# Side-chain swaps in a minibinder against a gamma carbonic anhydrase family protein

A lone arginine stood on a strand of the binding site, on a surface that also held histidines, aliphatic side chains and polar loops. The target was a gamma carbonic anhydrase family protein, and the binder was a three-helix minibinder of 69 residues. All structures and binding effects described here were predicted by computation, and none was measured.

Target sequence: MAPNATVVGAVSMGKDSSLWYQAVARGDHDSITIGEGSNIQDGCILHADAGFPVVIGDHVTVGHAAIIHGCEIGDGALIGMGSIVLNGAKIGKNAIIGAGALVTQGTVIPDGMLAVGSPAKVRREVTAEEIKQNHEDALDYIETAREQFGD

Starting binder: SGLLERLLAMSDEEYREFLEALFNEALDAYKEEGDEKQYDYLFKNRDKDIDQIIEARNIVRELEEKAQQ

Computed backbone of the complex, before any changes:
């Protein structure tokens, strides 16, 4: 993990997961779980509220400066840069949250859907090529993290 | 990108205004759509959610400032 990333409280990081520069994981009111091979990019804030743990699946990309607050994010999802996901939201497997979107409390974004805007609304299905590219990008982040932070 | 740099550099007041604008945009949309359940949830919890996000951001800044001393 980056030298200026911050981890507080009950935080679990899976194999090959990474926290990047200025990223924060605060599990001080409930737990945070970051799955295998997931990358939490520069300036992201993960914060769990009591009763609302953060659960991030495997090979998830959380884009720069995103705010993940007390929600569940399925395997292979892409959380766009600067977006905000609030307590009780559920982001489906391989879903994409557009940059700058606000996913409001309790919102369910189904598996394989792209959602954008404030409030985030489903706009279309994520394509097979997008899913493949997102997975390859997550794998690239694993290698880049090894080069920058060691393993 | 300019968005990332701006988000990281915002003062607490600037960031709160950014969050308020984003949440108010969602509230306006829910009101126009007649989605009473989502409107009520967001309205009831808006200030708490914003306060918690800012609190998390402030703890990071405080720890970084102390580490630089």
């Amino acid at each position: 993990m980056a030298p200026n990333a911050t981890v507080v409280g009950a935080v679990s990081m899976g194999k090959d997961s990474s926290l990047w520069y200025q990223a924060v994981a605060r599990g001080d009111h409930d737990s945070i779980t970051i799955g295998e091979g997931s990358n939490i990019q520069d300036g992201c804030i993960l914060h769990a509220d009591a009763g609302f743990p953060v659960v991030i699946g495997d090979h998830v990309t959380v884009g720069h400066a995103a705010i993940i607050h007390g929600c569940e994010i399925g395997d292979g999802a892409l959380i766009g840069m600067g977006s905000i996901v609030l307590n009780g939201a559920k982001i489906g497997k391989n879903a994409i949250i557009g940059a700058g979107a606000l996913v409001t409390q309790g919102t369910v974004i189904p598996d394989g859907m792209l959602a954008v805007g404030s409030p985030a609304k489903v706009r279309r299905e994520v394509t097979a090529e997008e899913i493949k590219q997102n997975h390859e990008d997550a794998l690239d982040y694993i290698e880049t993290a090894r080069e920058q932070f060691g393993d | 990108s300019g968005l990332l740099e701006r988000l990281l550099a915002m003062s607490d007041e600037e960031y709160r205004e950014f969050l308020e604008a984003l949440f108010n945009e969602a509230l306006d949309a829910y009101k126009e759509e007649g989605d009473e359940k989502q409107y009520d949830y967001l309205f009831k919890n808006r200030d708490k959610d914003i306060d918690q996000i800012i609190e998390a951001r402030n703890i990071v800044r405080e720890l970084e400032e102390k580490a630089q001393q």

Each mutant carried a swap in the binder and was compared with the running best, which at first was the starting design.

## 1. p.Asn45Thr

Predicted affinity held level with p.Asn45Thr in helix 3, and the swap was not kept. Asparagine had rested against target Gln105 and hydrogen-bonded to it. Threonine kept the contact without the bond, which suggested that this bond contributed little.

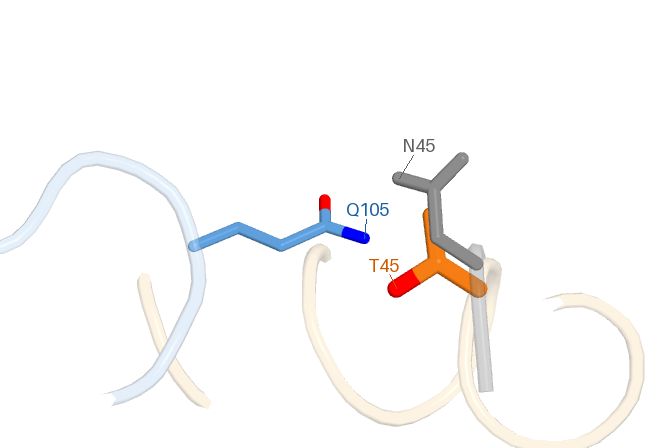
The p.Asn45Thr swap, with the old side chain in gray, the new one in orange and target Gln105 in blue. These views use one predicted model apiece and draw its polar contacts as dashes; the discussion ignores those that don't recur across predictions.

## 2. p.Leu3Met

In helix 1, p.Leu3Met ranked about the same as the running best, so leucine stayed. Both side chains lay against target Met81. That nonpolar contact seemed equally suited to branched leucine and flexible methionine.

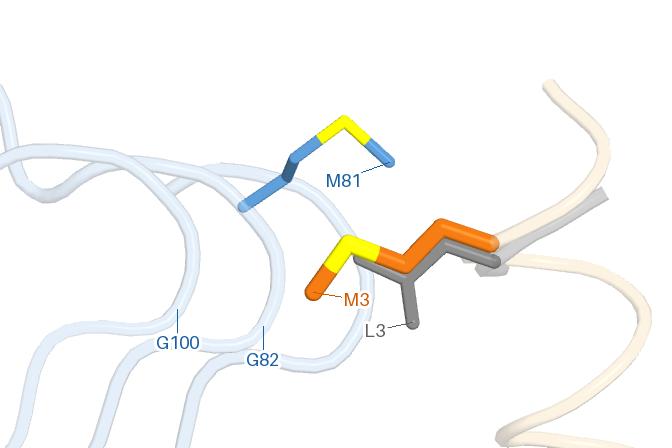
The p.Leu3Met swap beside target Met81, Gly82 and Gly100.

## 3. p.Gln38Glu

The helix 3 swap p.Gln38Glu was computed to be neutral and was set aside. Glutamine had only grazed target Thr104, Gln105 and Thr107, and glutamate found no lasting partner, so there was apparently little to lose. Elsewhere, binder Ile59 came into contact with target Thr6.

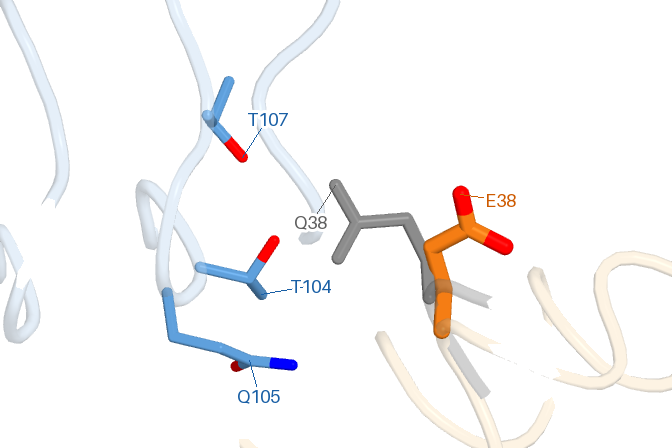
The p.Gln38Glu swap with target Thr104, Gln105 and Thr107.

## 4. p.Asn45Tyr

Computed binding hardly moved with p.Asn45Tyr in helix 3, and the starting design remained the running best. Tyrosine gave up asparagine's hydrogen bond to target Gln105 and merely brushed that residue. As with threonine, the bond appeared dispensable.

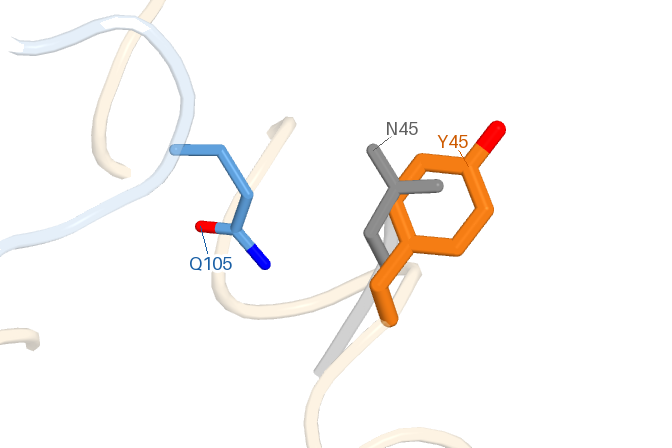
The p.Asn45Tyr swap next to target Gln105.

## 5. p.Ala56Asp

With p.Ala56Asp in helix 3, predicted affinity rose sharply, and the mutant became the running best. Alanine had simply rested on target His47. Aspartate kept that contact, hydrogen-bonded to the histidine, lay against target Ile45 and formed a salt bridge with target Arg26.

The carboxylate probably suited this spot because a positive charge and a hydrogen-bonding ring were both within reach of a short side chain. Hydrogen bonds also appeared from binder Tyr41 to target Gln105 and from binder Gln52 to target His47.

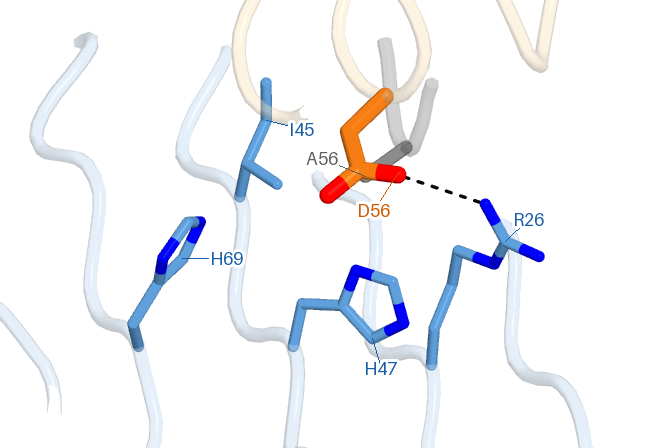
The p.Ala56Asp swap among target Arg26, Ile45, His47 and His69.

## 6. p.Tyr41Ile

The p.Tyr41Ile swap in helix 3 was predicted to improve binding and was carried forward with Asp56. Tyrosine had both touched and hydrogen-bonded to target Gln105. Isoleucine kept only the packing, while binder Gln38 gained a hydrogen bond to the backbone of the same target residue. A compact nonpolar side chain may have let its neighbor settle against this loop.

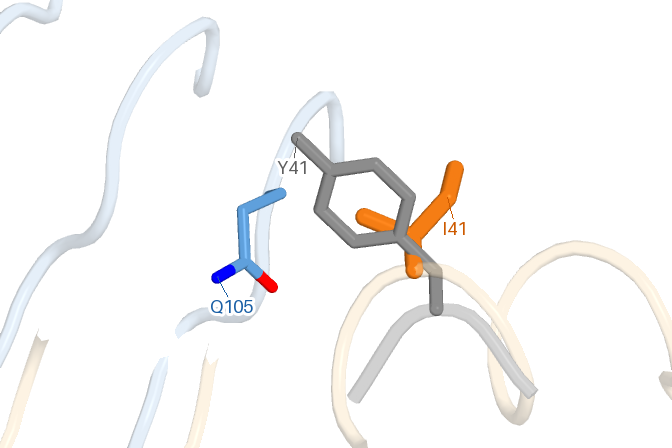
The p.Tyr41Ile swap beside target Gln105.

## 7. p.Asp49Lys

Computed binding went down with p.Asp49Lys in helix 3, and the swap was dropped. The binder's aspartate had hydrogen-bonded to target Gln105. Lysine instead formed a salt bridge with the target's own Asp49, which also gained a hydrogen bond from binder Gln52. The new pairing may not have repaid the lost bond and the cost of ordering a long side chain.

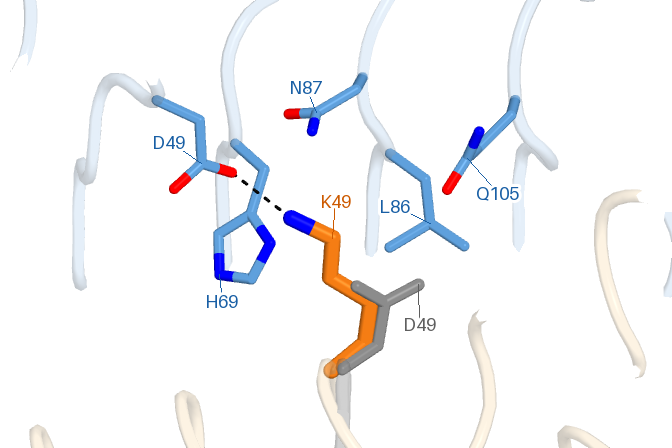
The binder's p.Asp49Lys swap with target Asp49, His69, Leu86, Asn87 and Gln105.

## 8. p.Leu22Lys

In helix 2, p.Leu22Lys left predicted affinity essentially unchanged and was not adopted. Leucine had lain against target Leu102 and Ser118. Lysine touched target Ile84 and Leu102 and hydrogen-bonded to the backbone of target Gly100, and the binder's backbone bond to target Ser118 persisted.

Lysine's hydrocarbon stem probably stood in for leucine. Binder Ile53 lost contact with target Ile84, which may have offset any gain.

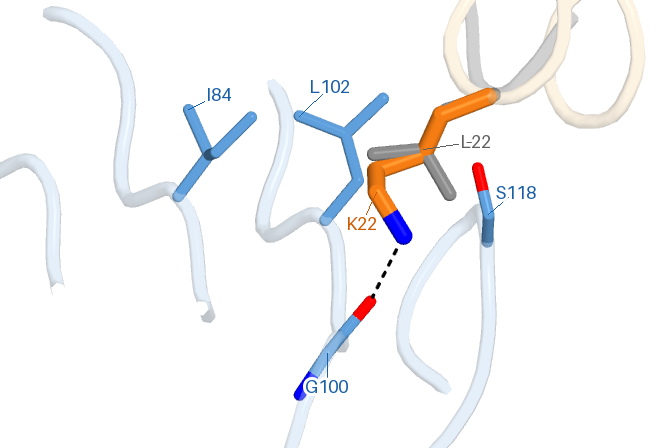
The p.Leu22Lys swap among target Ile84, Gly100, Leu102 and Ser118.

## 9. p.Ile41Gln

The helix 3 mutant p.Ile41Gln ranked lower, so isoleucine was retained. Glutamine still leaned on target Gln105 and added a hydrogen bond to its backbone. Binder Asn45 gained a bond to that target residue too, but binder Gln38 and Asp49 lost theirs. Since tyrosine had also trailed isoleucine, a polar side chain here may have competed with better-placed partners for the loop.

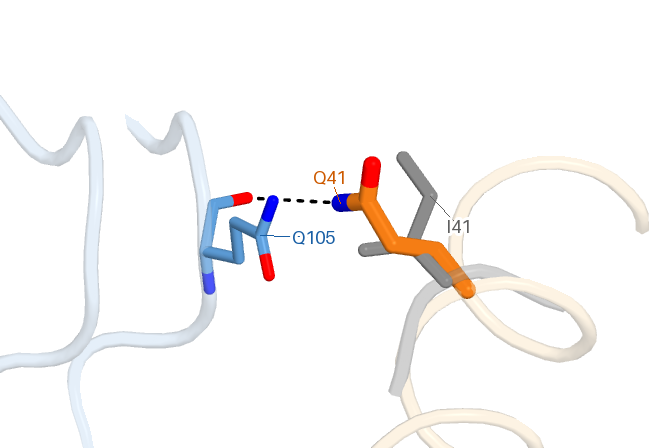
The p.Ile41Gln swap next to target Gln105.

## 10. p.Ala26Leu

Predicted affinity fell steeply with p.Ala26Leu in helix 2, and the mutant was discarded. Alanine had sat against target Pro119, whereas the leucine mutant could not be placed reliably on the target, leaving no new contacts to interpret. The likeliest explanation was that the helix approached the proline too closely to admit leucine's bulk.

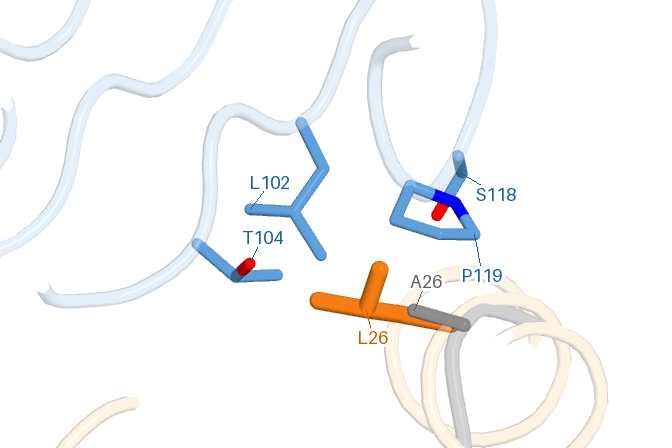
The p.Ala26Leu mutant laid onto the earlier design's pose, with target Leu102, Thr104, Ser118 and Pro119.

## 11. p.Asp49Glu

The p.Asp49Glu swap in helix 3 was computed to be unfavorable and was not kept. Glutamate preserved the hydrogen bond to target Gln105, added another to target His69 and reached target Leu86, so the contacts did not explain the result. Lysine and glutamate had both fared worse despite their opposite charges, which hinted that aspartate's short length mattered.

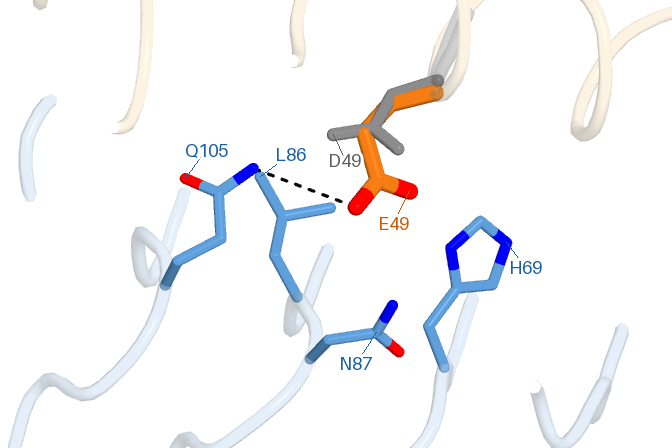
The p.Asp49Glu swap with target His69, Leu86, Asn87 and Gln105.

## 12. p.Val60Ser

Farther along helix 3, p.Val60Ser made no clear difference to computed binding, and valine stayed. Valine had nestled against target Val24, while serine only skimmed target Gln22 and Val24. This small hydrophobic contact seemed to carry little weight.

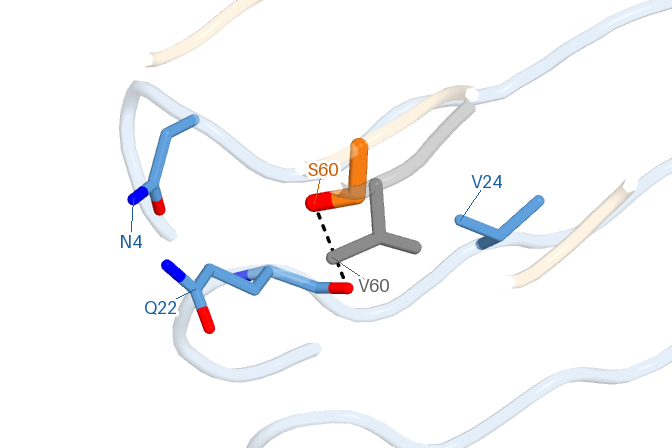
The p.Val60Ser swap near target Asn4, Gln22 and Val24.

## 13. p.Glu64Tyr

Near the end of helix 3, p.Glu64Tyr ranked far higher and joined Ile41 and Asp56 in the running best. Glutamate had scarcely reached target Gln22, but tyrosine packed against it. An aromatic ring offers a broad face to a flat amide and sheds water more readily than a carboxylate, which may have helped.

Contacts also shifted elsewhere. Binder Leu4 left target His64 for target Asp42, Gly43 and Ala65, and binder Gln52 lost its hydrogen bond to target His47. The benefit therefore may not have been entirely local.

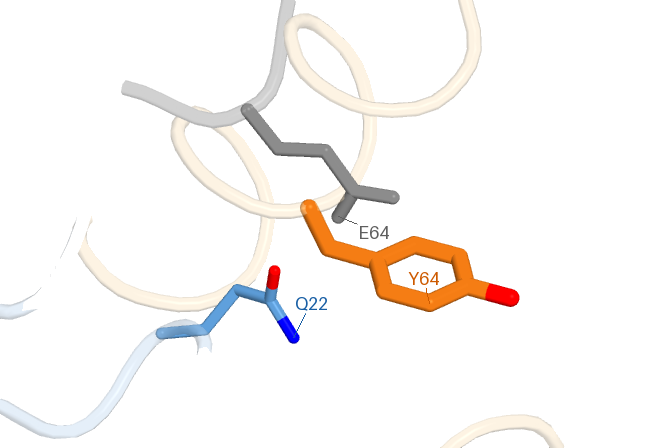
The p.Glu64Tyr swap beside target Gln22.

## 14. p.Ala67Gln

The p.Ala67Gln swap at the tip of helix 3 was predicted neither to improve nor to impair binding, and it was left out. Alanine and glutamine both made only glancing contact with target Asn4 and Gln22. The position was probably too peripheral for the added length to matter.

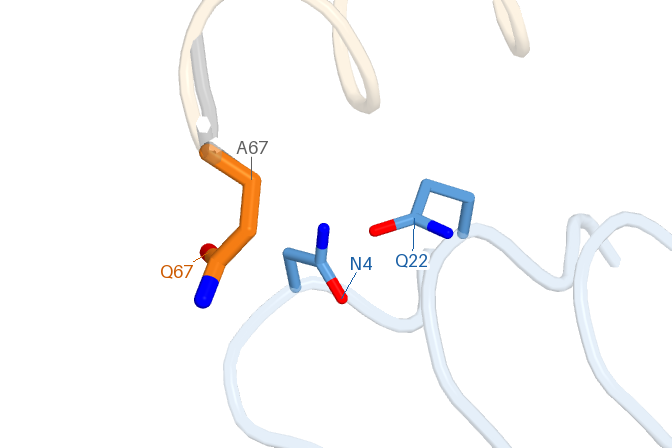
The p.Ala67Gln swap with target Asn4 and Gln22.

## 15. p.Leu42Tyr

In helix 3, p.Leu42Tyr was predicted to impair binding severely, and leucine was retained. Leucine had rested on target Thr104, whereas tyrosine spread across target Leu102, Thr104 and Gln105. Binder Gln38 gained a hydrogen bond to target Thr104 and binder Ile59 met target Arg26, but binder Ile41 lost its hold on target Gln105. The larger ring may have crowded the loop and disturbed a better fit.

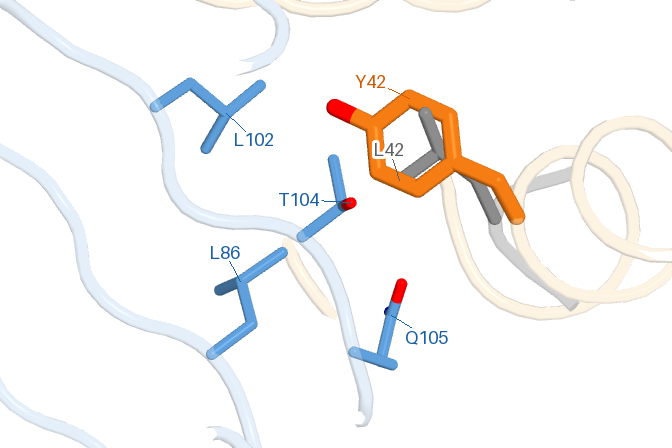
The p.Leu42Tyr swap among target Leu86, Leu102, Thr104 and Gln105.

## 16. p.Leu22Lys

Tried with Tyr64 now present, the helix 2 swap p.Leu22Lys again ranked level with the running best and was not kept. Lysine traded leucine's packing on target Ser118 for contact with target Ile84 and a bond to the backbone of target Gly100. The contact with target Leu102 and the binder's backbone bond to target Ser118 survived, so the exchange again looked even.

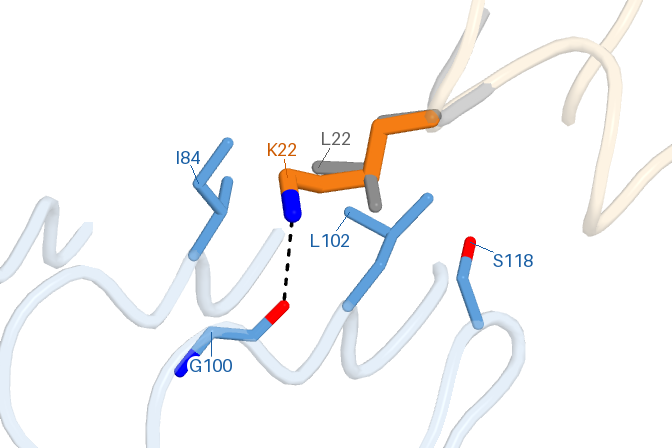
The p.Leu22Lys swap with target Ile84, Gly100, Leu102 and Ser118.

## 17. p.Asn45Ser

Predicted affinity stayed about the same with p.Asn45Ser in helix 3, so asparagine remained. In this background asparagine only brushed target Gln105, while serine hydrogen-bonded to it, and binder Gln52 settled against target His69. Gaining a bond from this position seemed to matter as little as losing one had.

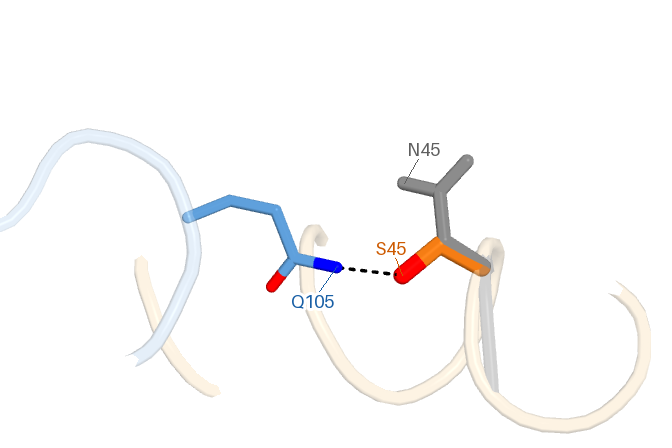
The p.Asn45Ser swap beside target Gln105.

## 18. p.Phe23Met

The p.Phe23Met swap in helix 2 was computed to be neutral and was passed over. Phenylalanine had covered target Leu86 and Leu102, which methionine touched only lightly. Binder Ile53 also lost contact with target Ile84, while binder Gln52 gained packing on target His69. The contacts did not clearly explain why the thinner hydrophobic packing was tolerated.

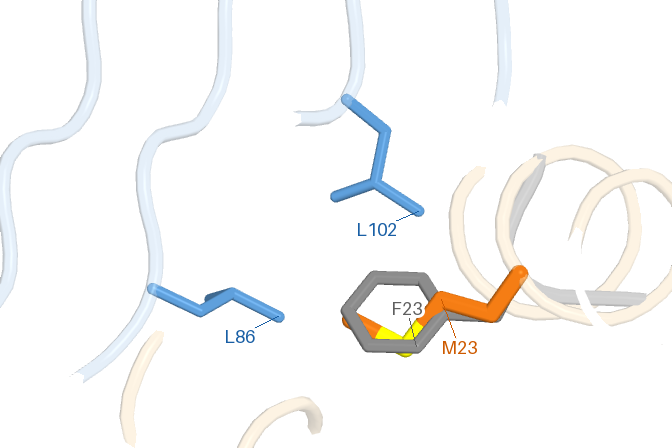
The p.Phe23Met swap near target Leu86 and Leu102.

## 19. p.Glu25Lys

Computed binding was steady after p.Glu25Lys in helix 2, and the running best stood. Both side chains leaned on target Ser118, suggesting that this contact depended little on charge.

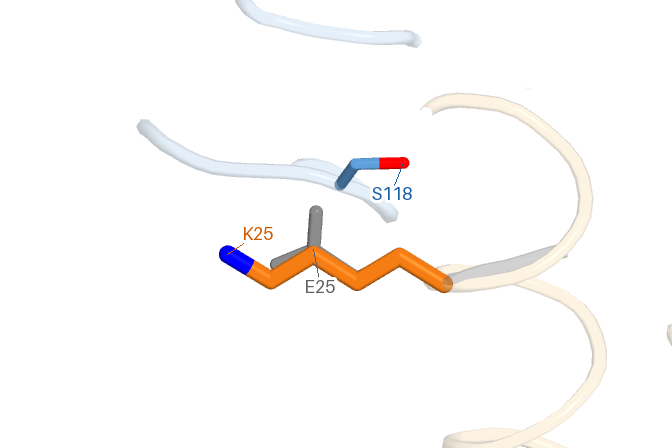
The p.Glu25Lys swap next to target Ser118.

## The overall best design

The best design combined p.Tyr41Ile, p.Ala56Asp and p.Glu64Tyr. It ranked far higher than the start, and its interface was predicted with confidence.

Final binder: SGLLERLLAMSDEEYREFLEALFNEALDAYKEEGDEKQYDILFKNRDKDIDQIIEDRNIVRELYEKAQQ

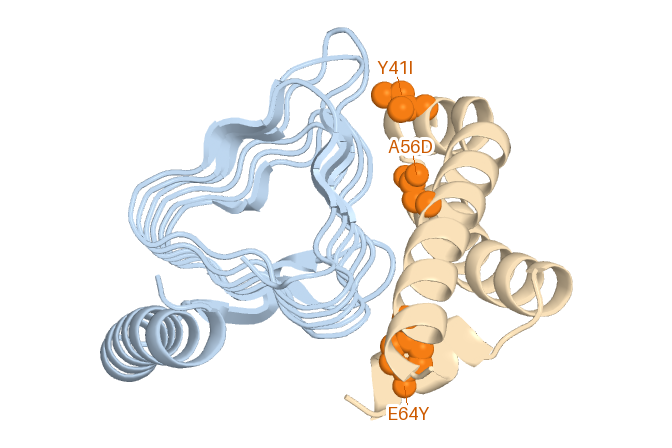
The whole final complex, with the target in pale blue, the binder in pale orange and the side chains that differ from the start as orange spheres.

## What this target wanted from a binder

The predictions most strongly favored aspartate at binder position 56, facing target Arg26 and His47, and tyrosine at position 64, lying against target Gln22. Along the target's Thr104 and Gln105 loop, they preferred aliphatic side chains at binder positions 41 and 42 and a short acid at 49. In helix 2, they favored a small residue at position 26, where alanine met target Pro119.

Binder positions 3, 22, 23, 25 and 60 supplied further packing but tolerated the swaps tried, as did positions 38, 45 and 67. The predictions argued against added bulk at 26 or 42, polar side chains at 41 and longer charged ones at 49. Extra contacts alone were a poor guide, since several mutants gained them while predicted affinity fell.